Exploring a minibinder against an XRE family regulator

The target is an XRE family transcriptional regulator from Sphingomonadales.

Target sequence: MARYLRLDEAASELTKQLGANCKRRRDALGMSQAELAERSGVAASHISHIEHGTANPTLEVLENLAEGLQTTVIELLTIEKTPRIEQS

Starting binder sequence: MSERTRRELERYIRAQGYEIASNTGLPEEEKERLTEEYARRIVERAPPLTLRELVAEFAAFAALVEEASANS

This is the structural model for those sequences.
């Protein structure tokens, strides 16, 4: 019952996790949001909203973003199951 | 959306769908069949999906398999 009443929360959670993955990859590459915008063709303001978990991008926008981040859409959508202490 | 991304997306959707179906008592063959048909149906929709629409599809699939499990 509460499951489908929480669709907005589940979608919000995924978008926040996507934003964290995007920021993590961008930081690992030493890239600013403006630089990612130039590489991906995605507006910097849109990237900012994606990273803050407030956007609802299409999978095509994600594909462009992934290309600029030198990764795949699936890696951006695949949340590390448990980023435990052992990750280094 | 590129064809490579569509294939990767289909595999991702199949994996997520199978995990959802694994929370039910359905036979393994039914779980695999339902997830494969569902993943294909999502990929065949007119692109592009938004992230929210993708989440809604997973929720709909979860409801579907729970109904199937309860009715069998």
């Amino acid at each position: 019952m509460a499951r489908y009443l929480r669709l907005d929360e589940a979608a919000s959670e995924l978008t926040k996790q996507l934003g964290a993955n995007c920021k993590r990859r961008r930081d690992a590459l030493g890239m600013s949001q403006a630089e990612l915008a130039e590489r991906s063709g995605v507006a910097a303001s849109h990237i900012s909203h994606i990273e803050h978990g407030t956007a609802n991008p299409t999978l095509e926008v994600l594909e462009n973003l992934a290309e600029g981040l030198q990764t795949t859409v699936i890696e951006l959508l695949t949340i590390e199951k448990t980023p435990r202490i052992e990750q280094s | 959306m590129s064809e490579r991304t569509r294939r990767e997306l289909e595999r991702y959707i199949r994996a997520q769908g199978y995990e959802i179906a694994s929370n039910t008592g359905l036979p393994e063959e039914e779980k695999e069949r339902l997830t494969e048909e569902y993943a294909r149906r999502i990929v065949e929709r007119a692109p592009p999906l938004t992230l929210r629409e993708l989440v809604a599809e997973f929720a709909a699939f979860a409801a579907l398999v729970e109904e199937a499990s309860a009715n069998s």

All structures and binding effects described here come from computation, not from experiment.

1. What happens with Glu8Gln, in the binder's first helix? Predicted affinity is about the same as for the starting design, which serves as the template until a design outranks it. Glu8 only grazes the target's Thr72 and Ile74, while glutamine settles against both. Removing the charge and gaining that closer fit bring no clear benefit, so the change is not kept.

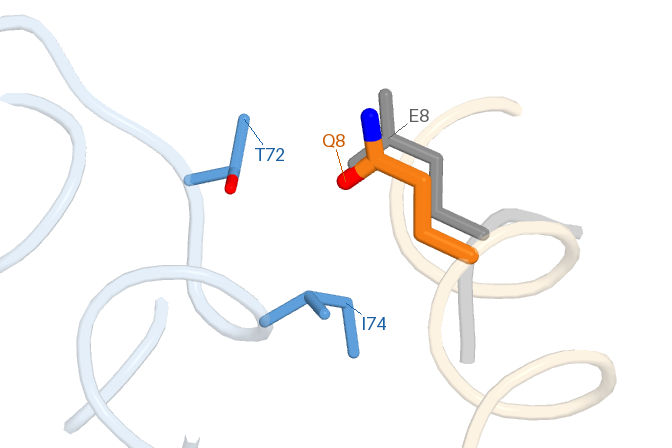
Glu8Gln beside target Thr72 and Ile74, with the old side chain in gray, the new one in orange and target residues in blue. These views use one predicted model apiece and draw its polar contacts as dashes; the description keeps to bonds found in a majority of the models.

2. How does Leu9Trp, also in the first helix, affect the design? It ranks level with the template. Leucine rests on the target's Leu59, and the larger tryptophan also reaches Leu62, Val73 and Leu77. Meanwhile, binder Ser2 loses its hydrogen bonds to target Glu63, and binder Thr5 leaves target Val73. The added hydrophobic contact may be offset by these losses. Leu9 stays.

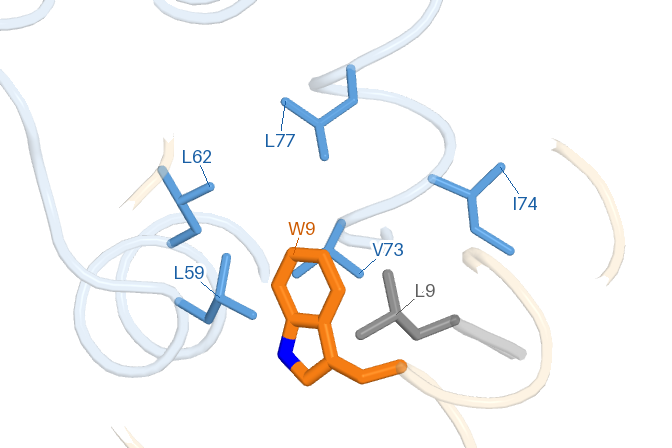
Leu9Trp among target Leu59, Leu62, Val73, Ile74 and Leu77.

3. Does Glu66Asp, in the binder's third helix, make a difference? Predicted binding is essentially unchanged. The side chain becomes shorter and keeps its negative charge, and neither version makes a lasting contact with the target, which probably explains the indifference. The template keeps Glu66.

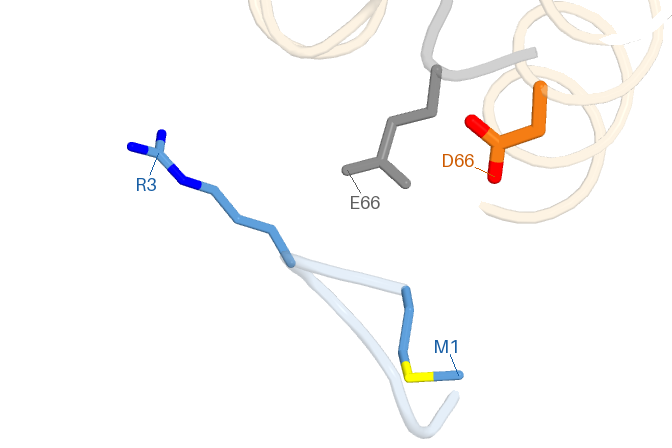
Glu66Asp shown with the target's Met1 and Arg3.

4. What does Leu51Val do at the start of the third helix? This design is predicted to bind more tightly. Leucine touches the target's Leu14, Leu18 and Leu62, whereas valine keeps Leu14 and trades the others for Thr15 and Pro57. The backbone hydrogen bonds to target Asn56 and Pro57 survive, and binder Thr50 now meets Pro57 too. A shorter hydrophobic side chain may let this segment sit more snugly against the target's loop. Val51 joins the template.

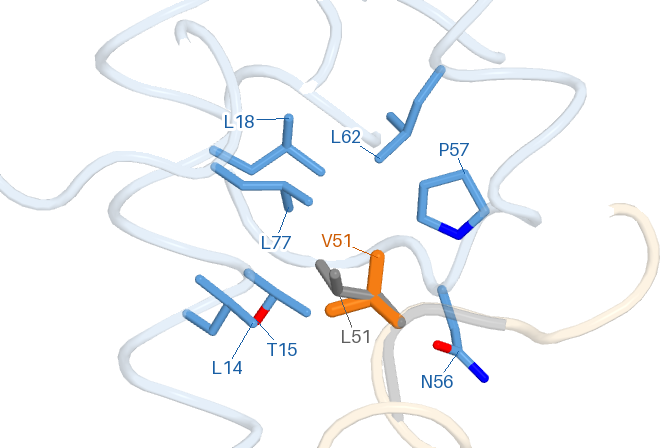
Leu51Val with target Leu14, Thr15, Leu18, Asn56, Pro57 and Leu62.

5. What about Pro47Ala, in the loop leading into the third helix? The predicted effect is positive. Both proline and alanine form a backbone hydrogen bond with the backbone of target Glu60, so the contacts do not explain the gain. One possibility is that removing proline's ring lets the loop adopt a more comfortable shape. Ala47 is carried forward.

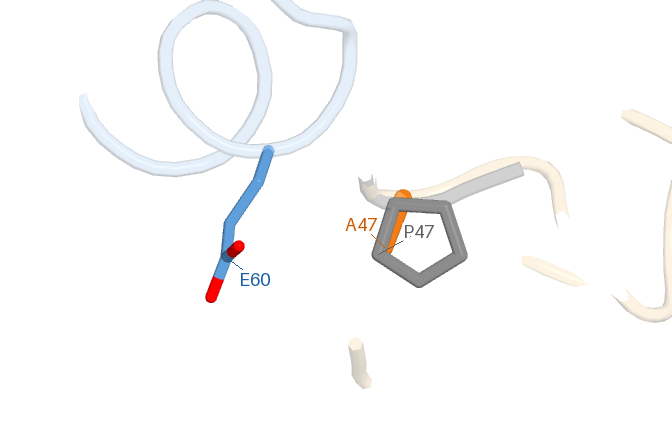
Pro47Ala next to target Glu60.

6. How does Ala62Gln, farther along the third helix, fare? It ranks higher than the template. Alanine has no stable contact, but glutamine reaches the target's C-terminal stretch, lying against Arg84 and hydrogen bonding to the backbone of Ile85. Binder Val55 and Ala56 also gain contact with target Leu7, as does binder Glu8 with target Ile74. A long side chain ending in an amide plausibly supplies both reach and a partner for exposed backbone. The template takes on Gln62.

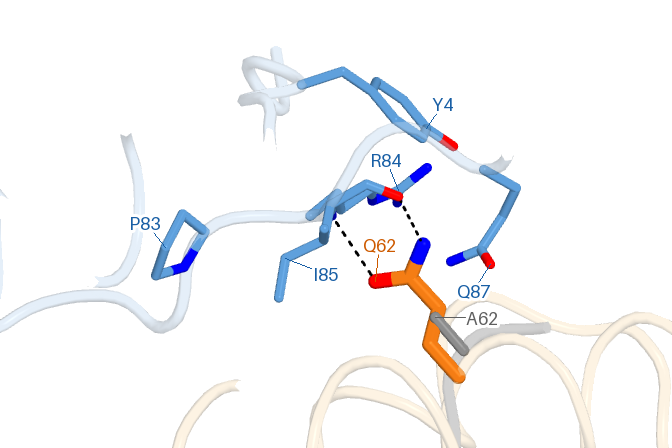
Ala62Gln with target Tyr4, Pro83, Arg84, Ile85 and Gln87.

7. What follows from shortening an acidic side chain with Glu8Asp? Predicted affinity hardly moves. In the current template, Glu8 lies against target Thr72 and Ile74, and aspartate retains only Ile74. The Thr72 contact therefore seems dispensable, and the template is left as it is.

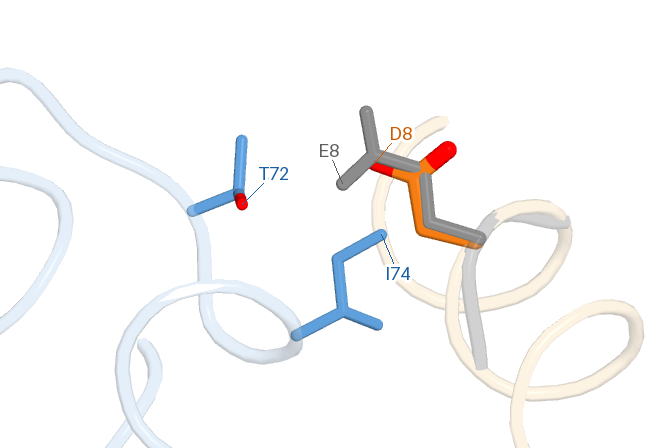
Glu8Asp beside target Thr72 and Ile74.

8. What is the effect of Gln62Leu? The design is predicted to bind more weakly. Leucine's side chain cannot hydrogen bond to the backbone of target Ile85, and it gives up the contact with Arg84 as well. Elsewhere, binder Arg52 gains contact with target Asn56, while binder Glu8 loses target Ile74. The result suggests that position 62 benefits from glutamine's polar tip more than from bulk, and Gln62 stays.

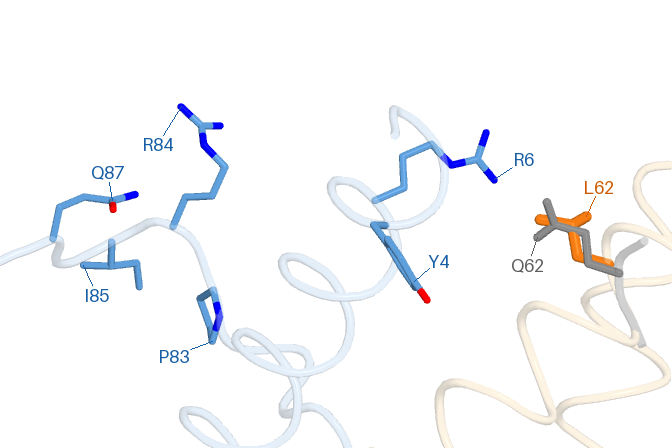
Gln62Leu with target residues including Tyr4, Arg84 and Ile85.

9. Where does Glu8Ile leave the design? Its predicted affinity is far lower. Isoleucine keeps target Ile74 and loses Thr72, just as aspartate does without penalty. Binder Thr5 loses target Val73, while binder Arg52 and Gln62 gain target Asn56 and Tyr4, respectively. These shifts do not readily explain so large a drop. Since glutamate, glutamine and aspartate are all tolerated, the position may prefer a polar residue, or the helix may accommodate a beta-branched one poorly. Glu8 remains.

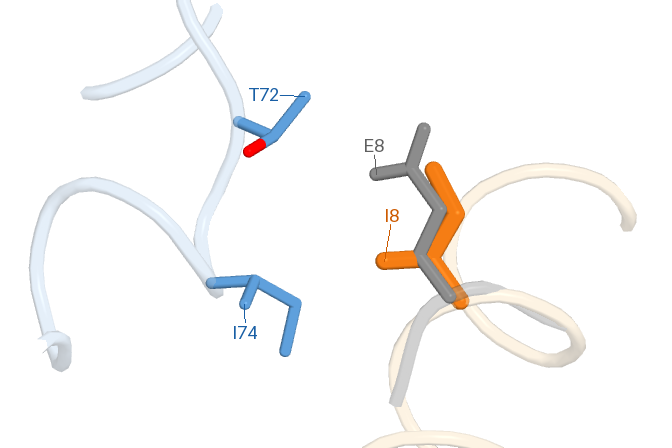
Glu8Ile alongside target Thr72 and Ile74.

10. What does Met1Arg do at the binder's N-terminus? It ranks far lower than the template. Methionine lies against target Leu59 and Glu63, and arginine leaves both to form a salt bridge with target Glu67. Binder Ser2 and Thr5 also lose their hydrogen bonds to Glu63. The new charge pair seems a poor exchange for methionine's packing and the polar network beside it, so the template keeps Met1.

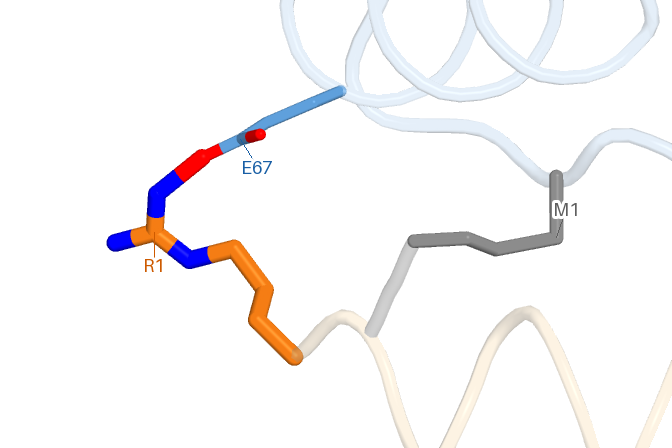
Met1Arg with target Glu67, the old binder overlaid on the new pose.

11. How does Gln62Met compare with the template? The predicted effect is negative. Methionine is flexible and similar in length to glutamine, yet it makes no lasting target contact, losing both Arg84 and the hydrogen bond to Ile85. With alanine, leucine and methionine all ranking below glutamine, the amide looks like the useful feature in this template. The change is dropped.

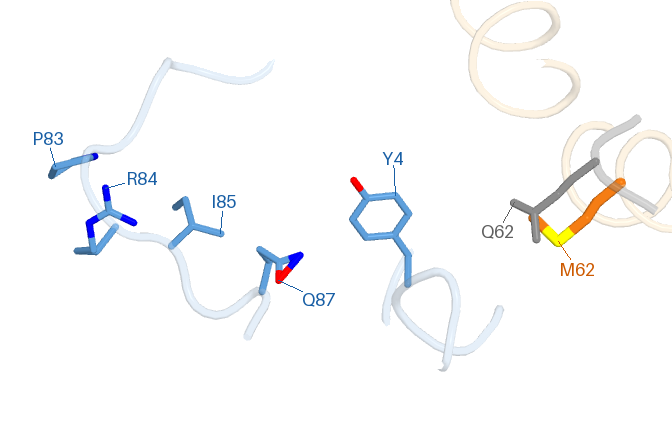
Gln62Met with target Tyr4, Pro83, Arg84, Ile85 and Gln87.

12. What comes of Tyr12Trp, which exchanges aromatic residues in the first helix? The two designs rank about equally. Both rings rest on target Ile74 and Leu77, but tryptophan lacks tyrosine's hydrogen bond to the Leu77 backbone. Binder Thr5 loses target Val73, binder Glu8 loses target Thr72 and Ile74, and binder Arg52 gains contact with target Asn56. Covering the hydrophobic patch may matter more here than the hydrogen bond. Tyr12 is retained.

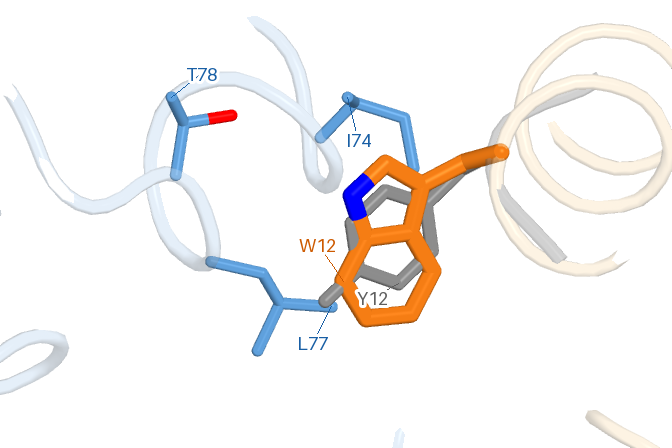
Tyr12Trp near target Ile74, Leu77 and Thr78.

13. How does the design respond to Thr50Trp, just before the third helix? It is predicted to bind much more weakly. Tryptophan still touches target Asn56, Pro57 and Thr58, but threonine's hydrogen bond to Asn56 is gone. So are the backbone bond from binder Ala47 to target Glu60 and the contacts of binder Val51 and Val55 with target Thr15 and Leu7. Despite new contacts elsewhere, including Val51 with target Leu62, the bulky ring probably disturbs how the two loops fit together. Thr50 stays.

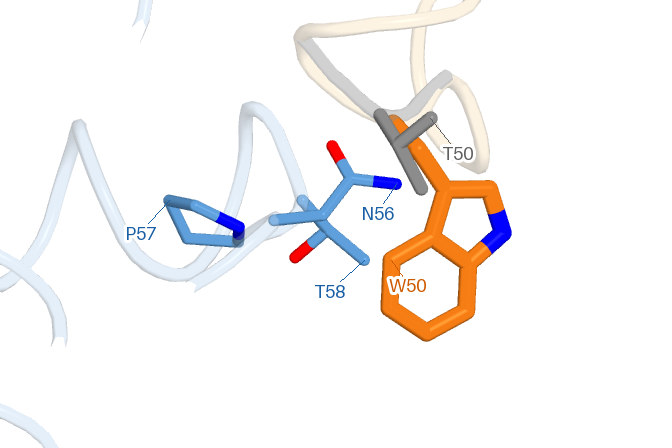
Thr50Trp with target Asn56, Pro57 and Thr58.

14. What happens when Glu10Arg, Gly17Leu, Glu32Arg and Arg52His are made together? Predicted affinity is higher. Positions 10 and 17 in the first helix and 32 in the second have no stable target contact before or after. In the third helix, His52 keeps arginine's contact with target Ala11 and its backbone hydrogen bond to Asn56, while leaving target Asp8 and resting against Asn56. Binder Ala56 loses target Leu7. Histidine may fit better, or the other changes may help through helix stability or surface charge, but none can be credited alone. All four enter the template.

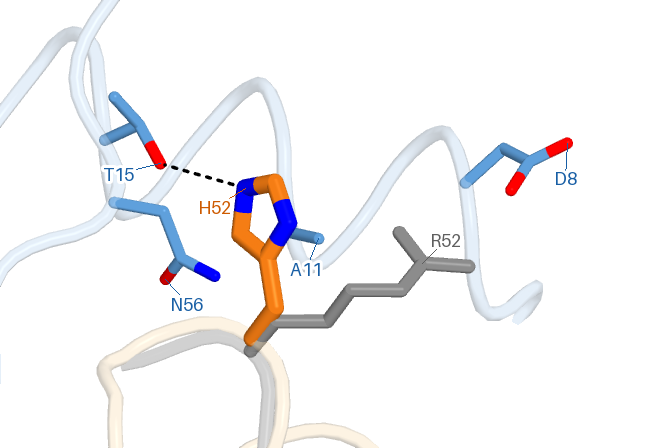
Arg52His with target Asp8, Ala11, Thr15 and Asn56.

15. What does Leu49Ser do in the loop before the third helix? This design ranks lower. Either residue makes the same backbone hydrogen bond with target Leu59, so the contacts offer no direct explanation. Leucine's hydrophobic side chain might support the loop or shield that bond from water in a way small, polar serine cannot. The template keeps Leu49.

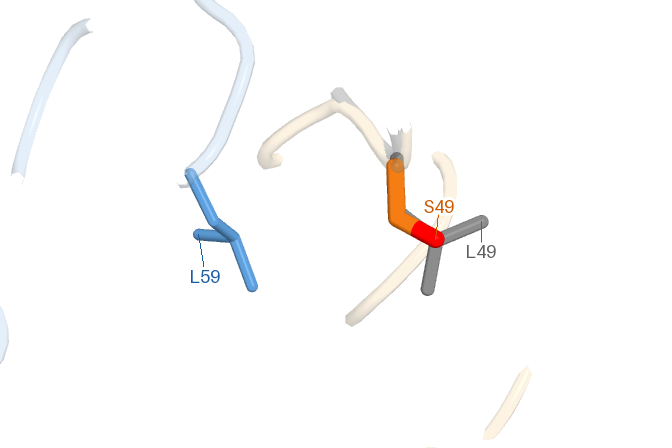
Leu49Ser beside target Leu59.

16. How do Asn23Val, Leu49Pro, Val51Ile and Gln62Val fare in combination? The predicted effect is strongly negative. Position 23, in the first helix, has no lasting target contact either way. Pro49 keeps the backbone bond with target Leu59 and also leans on that residue, while Ile51 adds contacts with target Thr15 and Leu62. Gln62 only brushes target Arg3, Tyr4 and Leu5 in this template, and valine finds no stable partner. Binder Met1 and Pro48 now touch target Glu60, but binder Ala47 loses its backbone bond to it. A distorted loop could be responsible, although no single change can be blamed. None is kept.

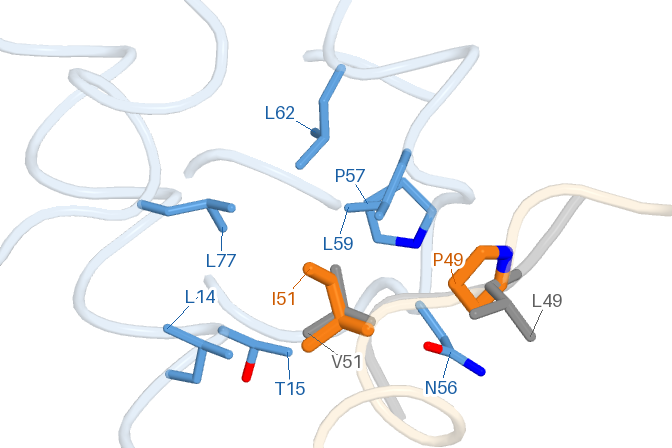
Val51Ile and Leu49Pro with target Leu14, Thr15, Asn56, Pro57, Leu59 and Leu62.

17. Does Glu66His, in the third helix, alter the picture? Predicted affinity stays about where it is. Histidine, like glutamate and aspartate, forms no persistent contact with the target, which suggests that a negative charge matters little here. The template is unchanged.

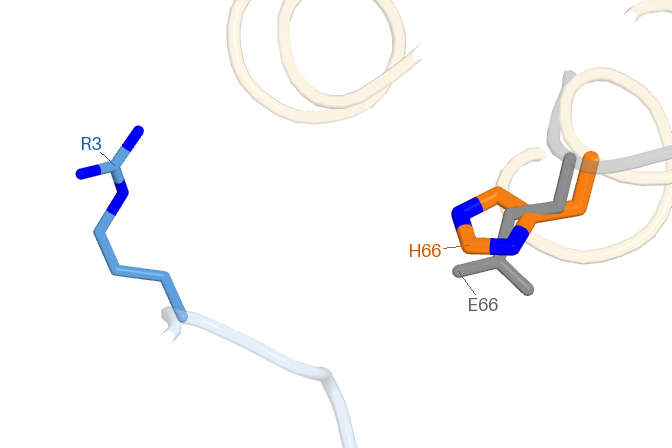
Glu66His shown with target Arg3.

The best overall is design 14, which is predicted to bind far more tightly than the starting binder. It carries Glu10Arg, Gly17Leu, Glu32Arg, Pro47Ala, Leu51Val, Arg52His and Ala62Gln.

Final binder sequence: MSERTRRELRRYIRAQLYEIASNTGLPEEEKRRLTEEYARRIVERAAPLTVHELVAEFAAFQALVEEASANS

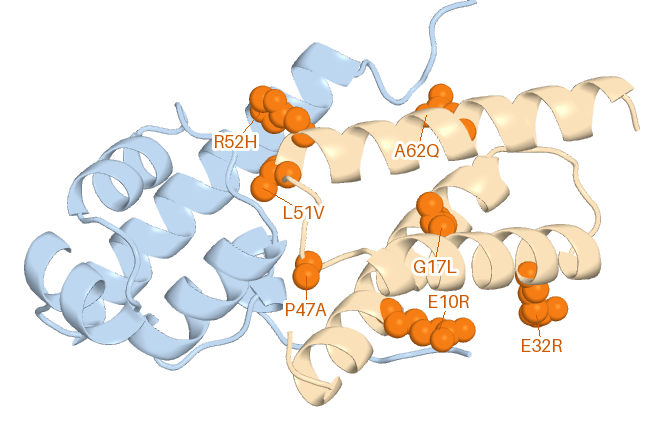
The whole final complex, with the target in pale blue, the binder in pale orange and side chains that differ from the start as orange spheres.

So what does this target want from a binder? The predictions favor a close fit between binder residues 47 to 52 and the target's stretch from Asn56 to Glu60, held largely by backbone hydrogen bonds. They prefer alanine to proline at 47, leucine to serine at 49, a small hydrogen-bonding threonine at 50 and a compact valine at 51, against target Leu14 and Pro57. His52 sits against target Ala11 and Asn56, though its own contribution is unknown. Beside it, hydrophobic Leu54 covers target Leu59, and Val55 covers target Ala10 and Ala11.

At the binder's N-terminal end, the favored arrangement has Met1 against target Leu59 and Glu63, with Ser2 and Thr5 hydrogen bonding to Glu63. A hydrophobic residue at 9 and an aromatic one at 12 cover target Leu59, Ile74 and Leu77, while position 8 does best with the polar residues tried. Glutamine is preferred at 62, but its contacts with the target's tail do not persist in the final model, making it a less certain anchor.

The predictions argue against tryptophan at 50, arginine at 1, isoleucine at 8 and hydrophobic replacements at 62. They also give little reason to pursue extra contact at the expense of existing hydrogen bonds: the designs that break those to target Glu60 or Glu63 all gain contacts elsewhere, yet none ranks higher than its template.